# Mutating a minibinder against CutA

The target is the divalent-cation tolerance protein CutA from Pseudonocardiaceae, and the binder is an 81-residue miniprotein.

Target sequence: MDYVVVTFTTDSKQLATTMAAEVASEECTCCTHIEGPIRRVHRWHGRQHASEQWRVEIEATADGADALVDHLTSHHQGEVHDLLVSDNIGHLAAGAAEPR

Starting design: SRVVKVPVTTPDGVRLILLIIEEDDGLVVFVNFVLDGKEYTVTIRYDELGDSSVLDYSDDLDAHRLSKVIEEVTRVVEEQQ

Here is the predicted structure of the unmutated complex.
Amino acid sequence: MDYVVVTFTTDSKQLATTMAAEVASEECTCCTHIEGPIRRVHRWHGRQHASEQWRVEIEATADGADALVDHLTSHHQGEVHDLLVSDNIGHLAAGAAEPR
Amino acid sequence: SRVVKVPVTTPDGVRLILLIIEEDDGLVVFVNFVLDGKEYTVTIRYDELGDSSVLDYSDDLDAHRLSKVIEEVTRVVEEQQ
């Protein structure tokens, strides 16, 4: 069955840790990863901005991803940024486990 | 608040209607589209740093479709700047 990666950023390490712990207890998740701090420097509306963010990456079954996204957007509205759901296209024979 | 209506067709042929509301500290985008005869809505906020947050979306919209809508709306918003 298809697997996806749910990725987003958030404003503090505490938020990232809390959200990762909440979703890690679900049967549909394989692994969660927290990366940060990430220093973002970007241009928006002609102005340069700098901010500090923490990225959370959650590997989950495609069926479970709907519930994870619903949980995150419902309980952490405004703290979940740049939400992305990417298909796992099976680069190395599909799935979370390496084929060899 | 300034309001801009932007029609967009996604690469996979879905027609989105964006209603972009400009506010002092960001944007709010209301997105309407139809899939398989059913109307869906998504509401996205972009803050003054350009970070997107989903404020609300139709109950039966799956996460993969939601993510694709967010990607397309973000691309359009960035092009409107």
């Amino acid at each position: 069955m298809d697997y996806v990666v749910v990725t987003f950023t958030t404003d503090s390490k505490q938020l990232a840790t809390t959200m990762a712990a909440e979703v890690a207890s679900e049967e549909c998740t394989c692994c969660t990863h927290i990366e940060g701090p990430i220093r973002r420097v970007h241009r928006w509306h002609g102005r340069q901005h700098a901010s500090e963010q923490w990225r959370v990456e959650i590997e989950a079954t495609a069926d479970g991803a709907d519930a994870l996204v619903d949980h995150l957007t419902s309980h952490h509205q405004g703290e979940v940024h740049d939400l992305l759901v990417s298909d796992n296209i099976g680069h190395l024979a599909a799935g979370a486990a390496e084929p060899r | 608040s300034r309001v801009v209506k932007v029609p967009v067709t996604t690469p996979d042929g879905v027609r989105l209607i964006l209603l972009i509301i400009e506010e002092d500290d960001g944007l709010v985008v209301f997105v309407n589209f139809v899939l398989d005869g059913k109307e869906y809505t998504v509401t996205i906020r972009y803050d003054e740093l350009g970070d997107s947050s989903v404020l609300d979306y139709s109950d039966d919209l799956d996460a993969h479709r939601l993510s694709k809508v967010i990607e397309e709306v973000t691309r359009v918003v960035e092009e409107q700047q």

All structures and binding effects described here are computed predictions, not laboratory measurements.

The starting design meets CutA mainly through its fifth strand and its helix. On that strand, Ser52 pairs backbone to backbone with target Asp82, while Leu55 and Tyr57 rest against target Gln77 and Thr73. Early in the helix, Ala63 and Ser67 contact target Val69 and Val85, respectively. At the far end of the interface, binder Tyr46, Val77 and Gln81 gather around target Trp44.

Each variant mutates the running best, initially the starting design, and is compared with it.

## Tyr57Asn

Binder Tyr57, on the fifth strand, lies against target Thr73. With asparagine in its place, the variant underperforms in silico and is set aside. No reliable pose emerges, so it is only an inference that the small amide cannot replace the ring's broad packing surface.

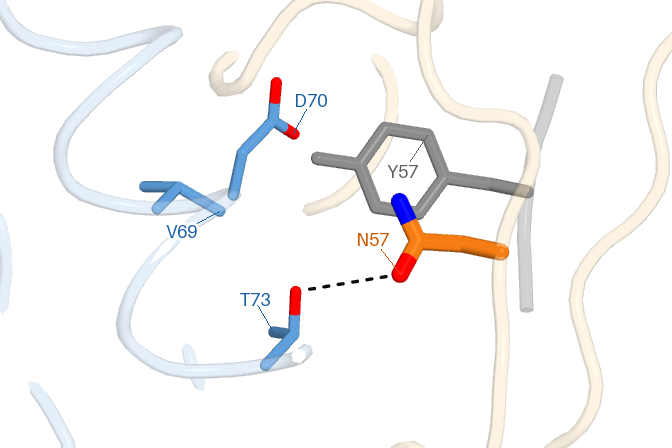
Tyr57Asn near target Val69, Asp70 and Thr73, with the old side chain in gray, the new one in orange and target residues in blue. Throughout, dashed lines are the polar contacts of just the one model drawn; the text follows the consensus of the predictions, so the two can differ.

## His64Arg

In the binder's helix, His64 hydrogen-bonds to target Asp87. The arginine variant outperforms the starting design in silico by a wide margin and becomes the running best.

Arg64 forms salt bridges with target Asp2 and Asp87, suggesting that a long, positive side chain suits this acidic patch better than a mostly neutral histidine. Nearby shifts may also help: binder Val54 now meets target Thr73, and binder Asp62 no longer sits close to the like charge of target Asp66.

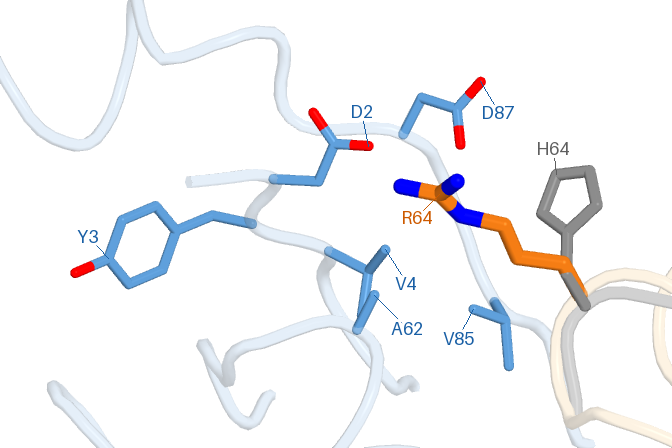
His64Arg with target Asp2, Val4, Val85 and Asp87.

## Val54Ala

This mutation trims binder Val54, the fifth-strand residue now touching target Thr73, to alanine. In silico, the variant underperforms severely and is dropped. Its placement on CutA is uncertain. Valine probably supplies both nonpolar contact and a branched shape that favors a strand.

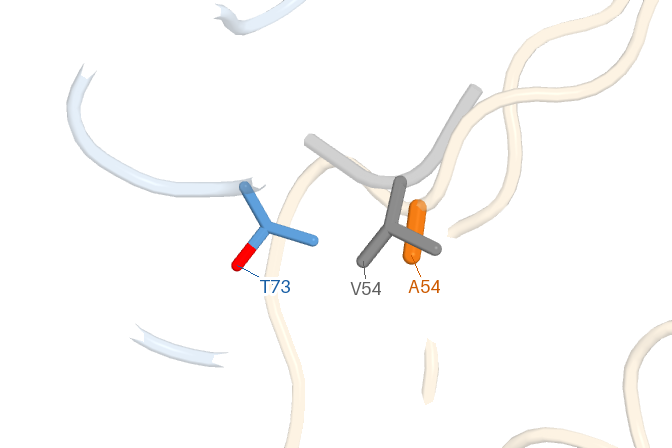
Val54Ala beside target Thr73.

## Ala63Tyr

Binder Ala63, early in the helix, nestles against target Ala65 and Val69 and makes a backbone hydrogen bond to target Asp66. Tyrosine here greatly underperforms the running best in silico, so alanine stays. There is no dependable pose to inspect, but a large ring plausibly cannot fit where the helix approaches so closely.

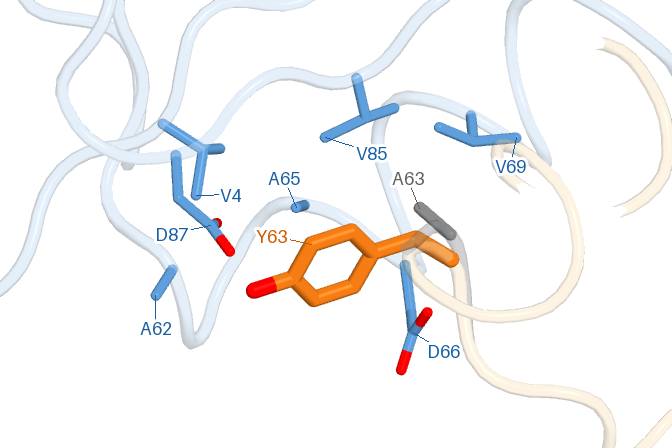
Ala63Tyr among target Ala65, Asp66, Val69 and Val85.

## Ala63Phe

The same binder alanine, next to target Ala65 and Val69, now becomes phenylalanine. This variant also underperforms heavily in silico, with no trustworthy pose, and is discarded. Since phenylalanine lacks tyrosine's hydroxyl, the bulk they share is the likelier problem.

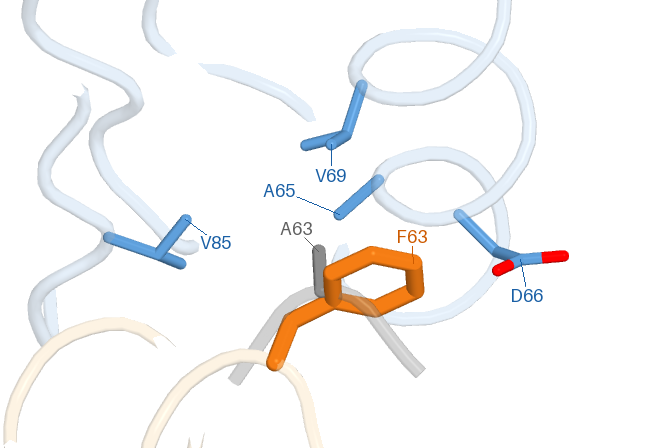
Ala63Phe with target Ala65, Asp66, Val69 and Val85.

## Asp62Glu

In the loop before the helix, binder Asp62 only grazes target Asp66. Lengthening it to glutamate gives a variant that underperforms in silico, and aspartate is retained. Glu62 makes similarly faint contact, so the contacts do not explain the decline.

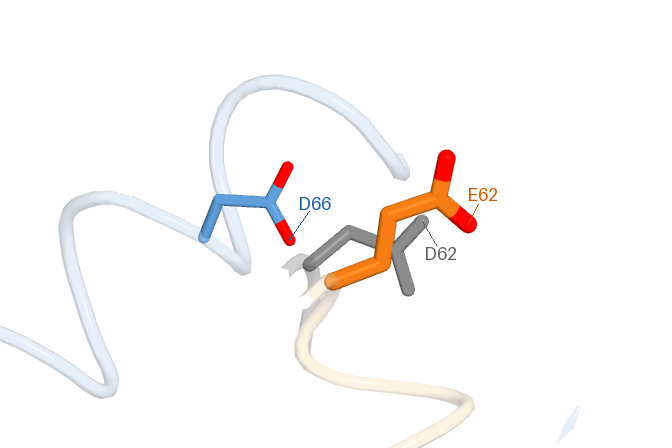
Asp62Glu near target Asp66.

## Ser53Thr

Threonine adds a methyl group to binder Ser53, a fifth-strand residue that brushes target Val80 and His81 in the running best. The two designs perform about equally in silico, and serine stays. Thr53 leans on target Gln77, but that new contact apparently brings little net benefit.

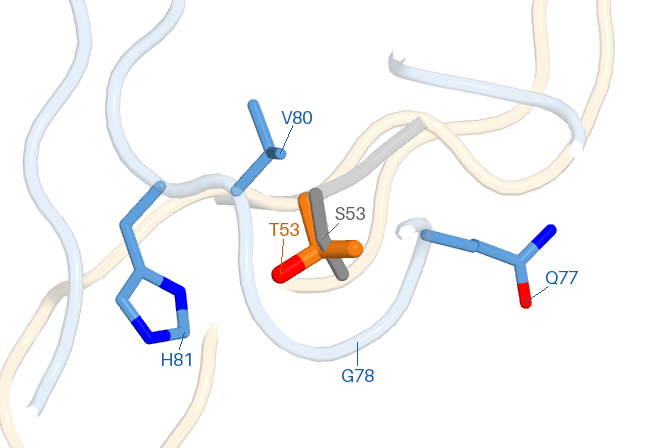
Ser53Thr with target Gln77, Gly78, Val80 and His81.

## Leu55Gly

Binder Leu55, on the fifth strand, rests against target Gln77 and makes a backbone hydrogen bond to it. Reduced to glycine, it yields a variant that underperforms sharply in silico and is not kept.

Gly55 hardly reaches Gln77. Binder Val54 and Tyr57 also lose their packing against target Thr73, and binder Arg64 loses its salt bridge to target Asp2. Leucine may therefore help seat the whole strand.

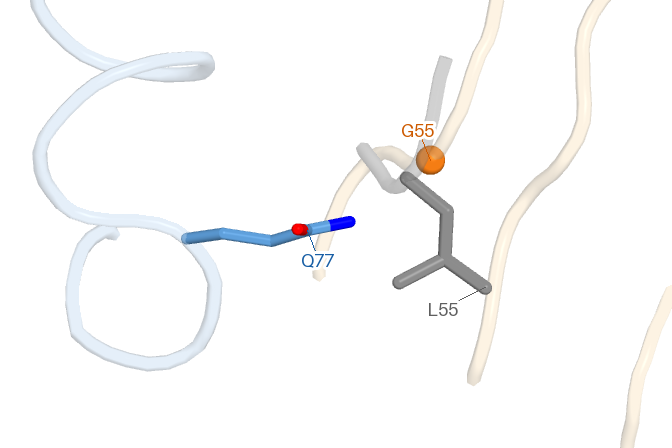
Leu55Gly beside target Gln77.

## Glu48Ala

Binder Glu48 sits in a loop, now only skimming target Trp44 and His49. Alanine leaves performance essentially unchanged in silico and is not adopted. Ala48 is just as peripheral, which suggests that this side chain matters little. Binder Gln81 stops packing against target Trp44, at no evident cost.

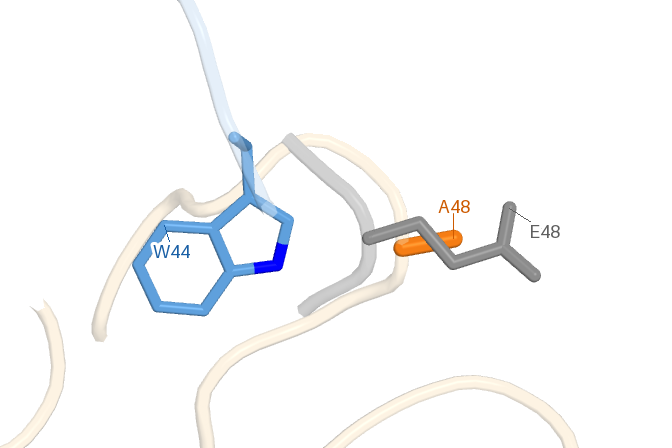
Glu48Ala near target Trp44.

## Asp59Lys

Binder Asp59, in the loop after the fifth strand, has no consistent contact with CutA. With the charge reversed by lysine, the variant outperforms in silico, and Asp59Lys joins His64Arg in the running best.

Lys59 forms a salt bridge with target Asp70 and a hydrogen bond with target Ser74. Its length and positive charge likely let it engage a surface that aspartate could not use.

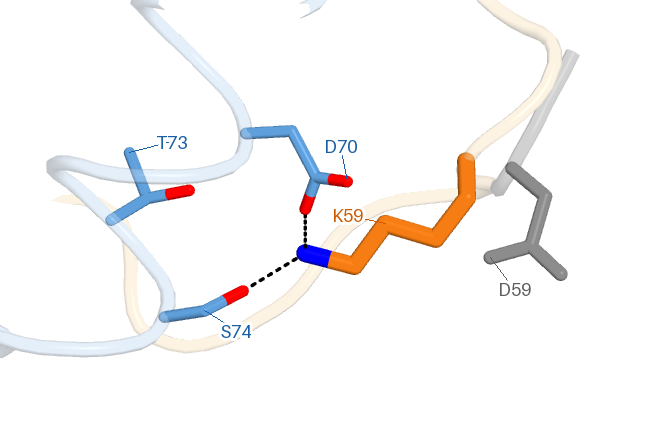
Asp59Lys with target Asp70, Thr73 and Ser74.

## Arg64Ile

In the current helix, binder Arg64 pairs with target Asp2 and Asp87 and lies against target Val4. Isoleucine underperforms it in silico, so arginine remains.

Ile64 keeps the Val4 contact, and binder Ala63 gains one with target Val85, but the salt bridges vanish. Together with the histidine comparison, this points to charge pairing as arginine's advantage.

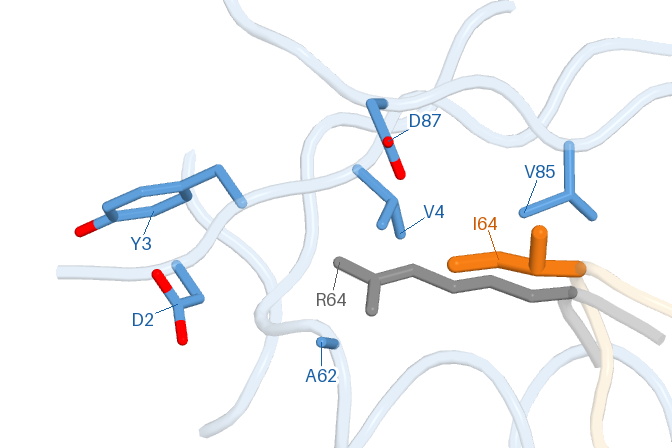
Arg64Ile with target Asp2, Val4, Val85 and Asp87.

## Leu55Ser

Serine now replaces binder Leu55, which holds target Gln77 through packing and a backbone hydrogen bond. The result underperforms by a large margin in silico, leaving leucine in place.

Ser55 still touches Gln77, but the hydrogen bond is gone. Binder Glu71 also loses its packing against target Leu84, while binder Glu78 meets target Trp44. As with glycine, a small residue seems unable to keep the backbone in position.

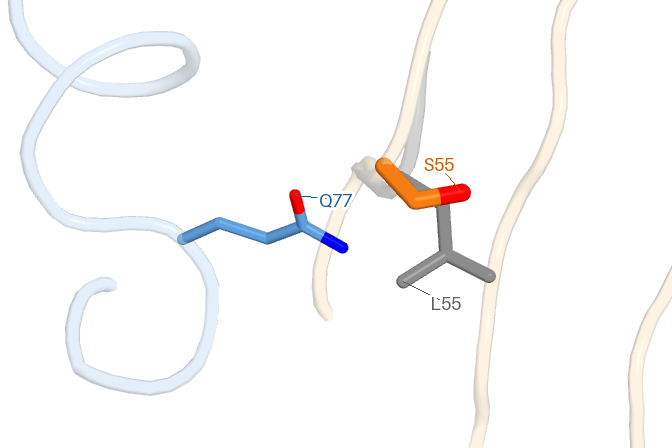
Leu55Ser beside target Gln77.

## Asp51Arg

On the fifth strand, binder Asp51 forms a salt bridge with target Arg40, hydrogen-bonds to target Gln53 and contacts target His81, while lying near the negative charge of target Asp82. Switching to arginine makes the design outperform in silico, and the mutation is carried forward.

Arg51 pairs with target Asp11 and lies along Arg40 and His81. Binder Glu78 gains a hydrogen bond to target His42 as binder Leu49 loses its own. Relief of the repulsion from Asp82, together with the new contacts, probably outweighs the bonds given up.

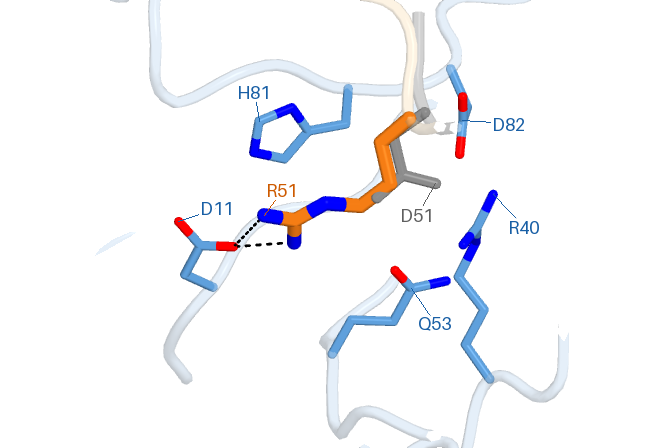
Asp51Arg among target Asp11, Arg40, Gln53, His81 and Asp82.

## Arg51Leu

Leucine takes the place of binder Arg51, which bridges to target Asp11 and rests on target Arg40 and His81. In silico this variant underperforms drastically, and arginine is kept. No pose can be assigned with confidence, but a purely nonpolar side chain is likely a poor match for such polar surroundings.

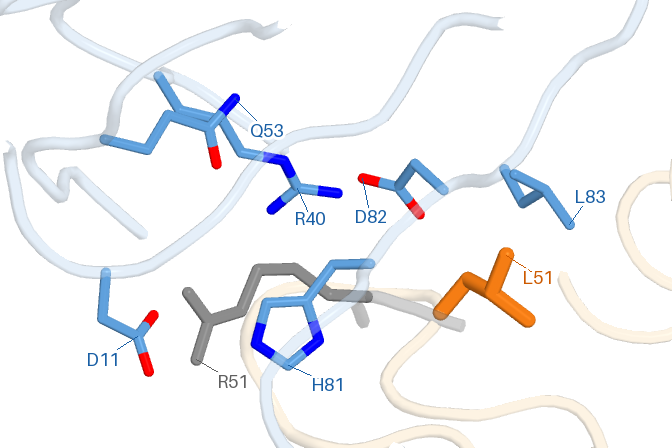
Arg51Leu, overlaid on the earlier design's pose, with target Asp11, Arg40, His81 and Asp82.

## Ile70Met

Binder Ile70, in the middle of the helix, sits against target Leu83. The methionine variant roughly ties with the running best in silico, so isoleucine stays. Met70 makes only glancing contact with Leu83, and binder Glu78 loses its hydrogen bond to target His42. Neither interaction appears decisive.

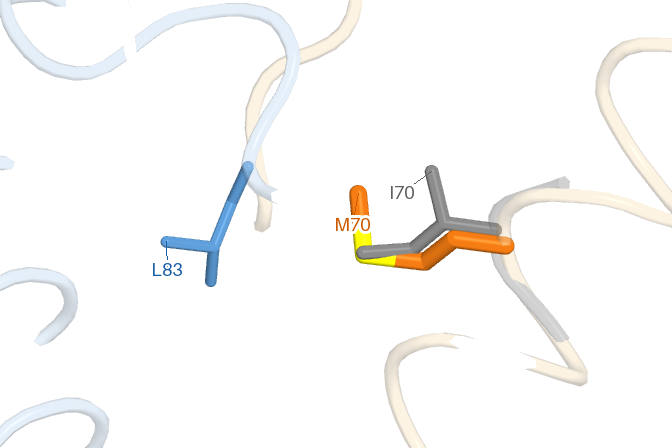
Ile70Met beside target Leu83.

## Arg51His

Binder Arg51, in contact with target Asp11, Arg40 and His81, is changed to histidine. In silico the variant is about level with the running best, which keeps arginine.

His51 hydrogen-bonds to target Arg40 and Ser51 and preserves the packing against Arg40 and His81. Binder Gly50 adds a backbone hydrogen bond to Arg40. The Asp11 salt bridge thus seems replaceable: across aspartate, arginine, leucine and histidine, the apparent preference is for a polar side chain without negative charge.

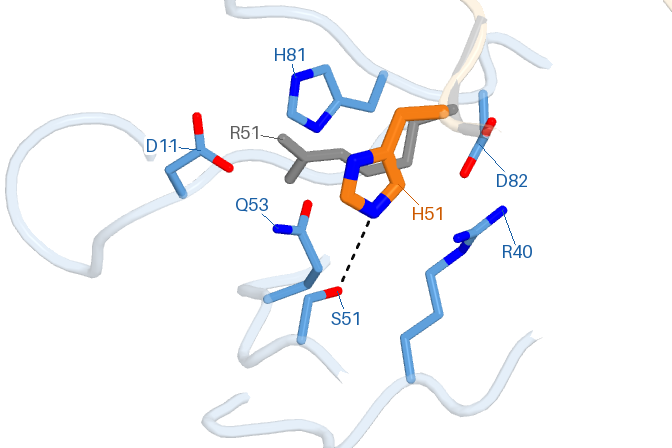
Arg51His with target Asp11, Arg40, Ser51 and His81.

## Gly50Ile

Binder Gly50 opens the fifth strand, lightly touching target Arg40, His42, Trp44 and Asp82. Given isoleucine there, the design underperforms badly in silico, and glycine is retained.

The binder adopts a different pose, with Ile50 just brushing target Trp44 and His45. The earlier arrangement may depend on glycine's small size or its backbone freedom.

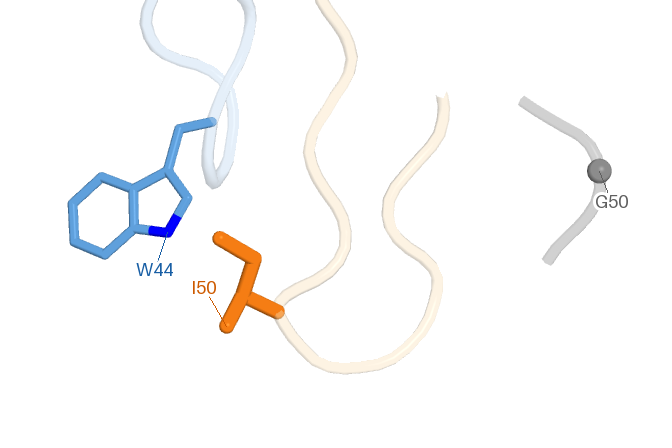
Gly50Ile near target Trp44, with the earlier binder overlaid on the variant's pose.

## The design with Asp51Arg, Asp59Lys and His64Arg

Best design overall: SRVVKVPVTTPDGVRLILLIIEEDDGLVVFVNFVLDGKEYTVTIRYDELGRSSVLDYSKDLDARRLSKVIEEVTRVVEEQQ

This design far outperforms the start in silico, and its interface is predicted with confidence. Binder Arg51 pairs with target Asp11, and binder Arg64 with target Asp87. The earlier contacts of binder Lys59, and the bridge from Arg64 to target Asp2, do not stand out in the final complex and are less certain.

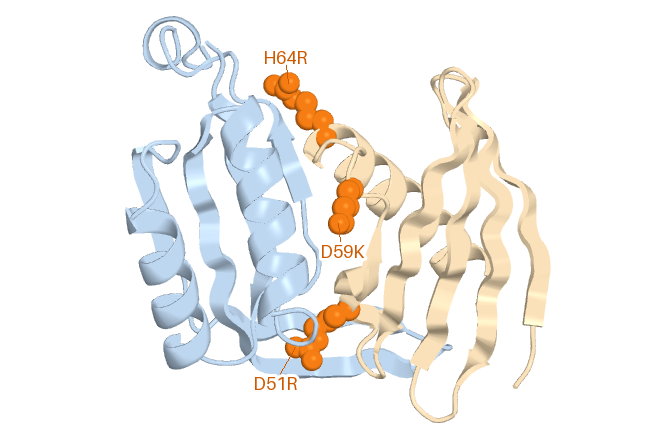
The whole final complex, with the target in pale blue, the binder in pale orange and side chains that differ from the start as orange spheres.

## What CutA wants from a binder

The predictions favor positive side chains facing CutA's acidic patches, most clearly arginine at binder position 64 and also lysine at 59. At binder position 51, arginine and histidine serve about equally well.

They also favor a well-seated fifth strand, with binder Ser52 paired to target Asp82, Val54 and Tyr57 against target Thr73, and Leu55 against target Gln77. Small residues are preferred at binder Gly50 and Ala63, whereas positions 48, 53 and 70 tolerate the replacements tried.

For predicted binding, the changes to avoid in the binder are added bulk at 50 or 63, smaller side chains at 54, 55 or 57, nonpolar residues at 51 or 64, aspartate at 51 or 59, and glutamate at 62.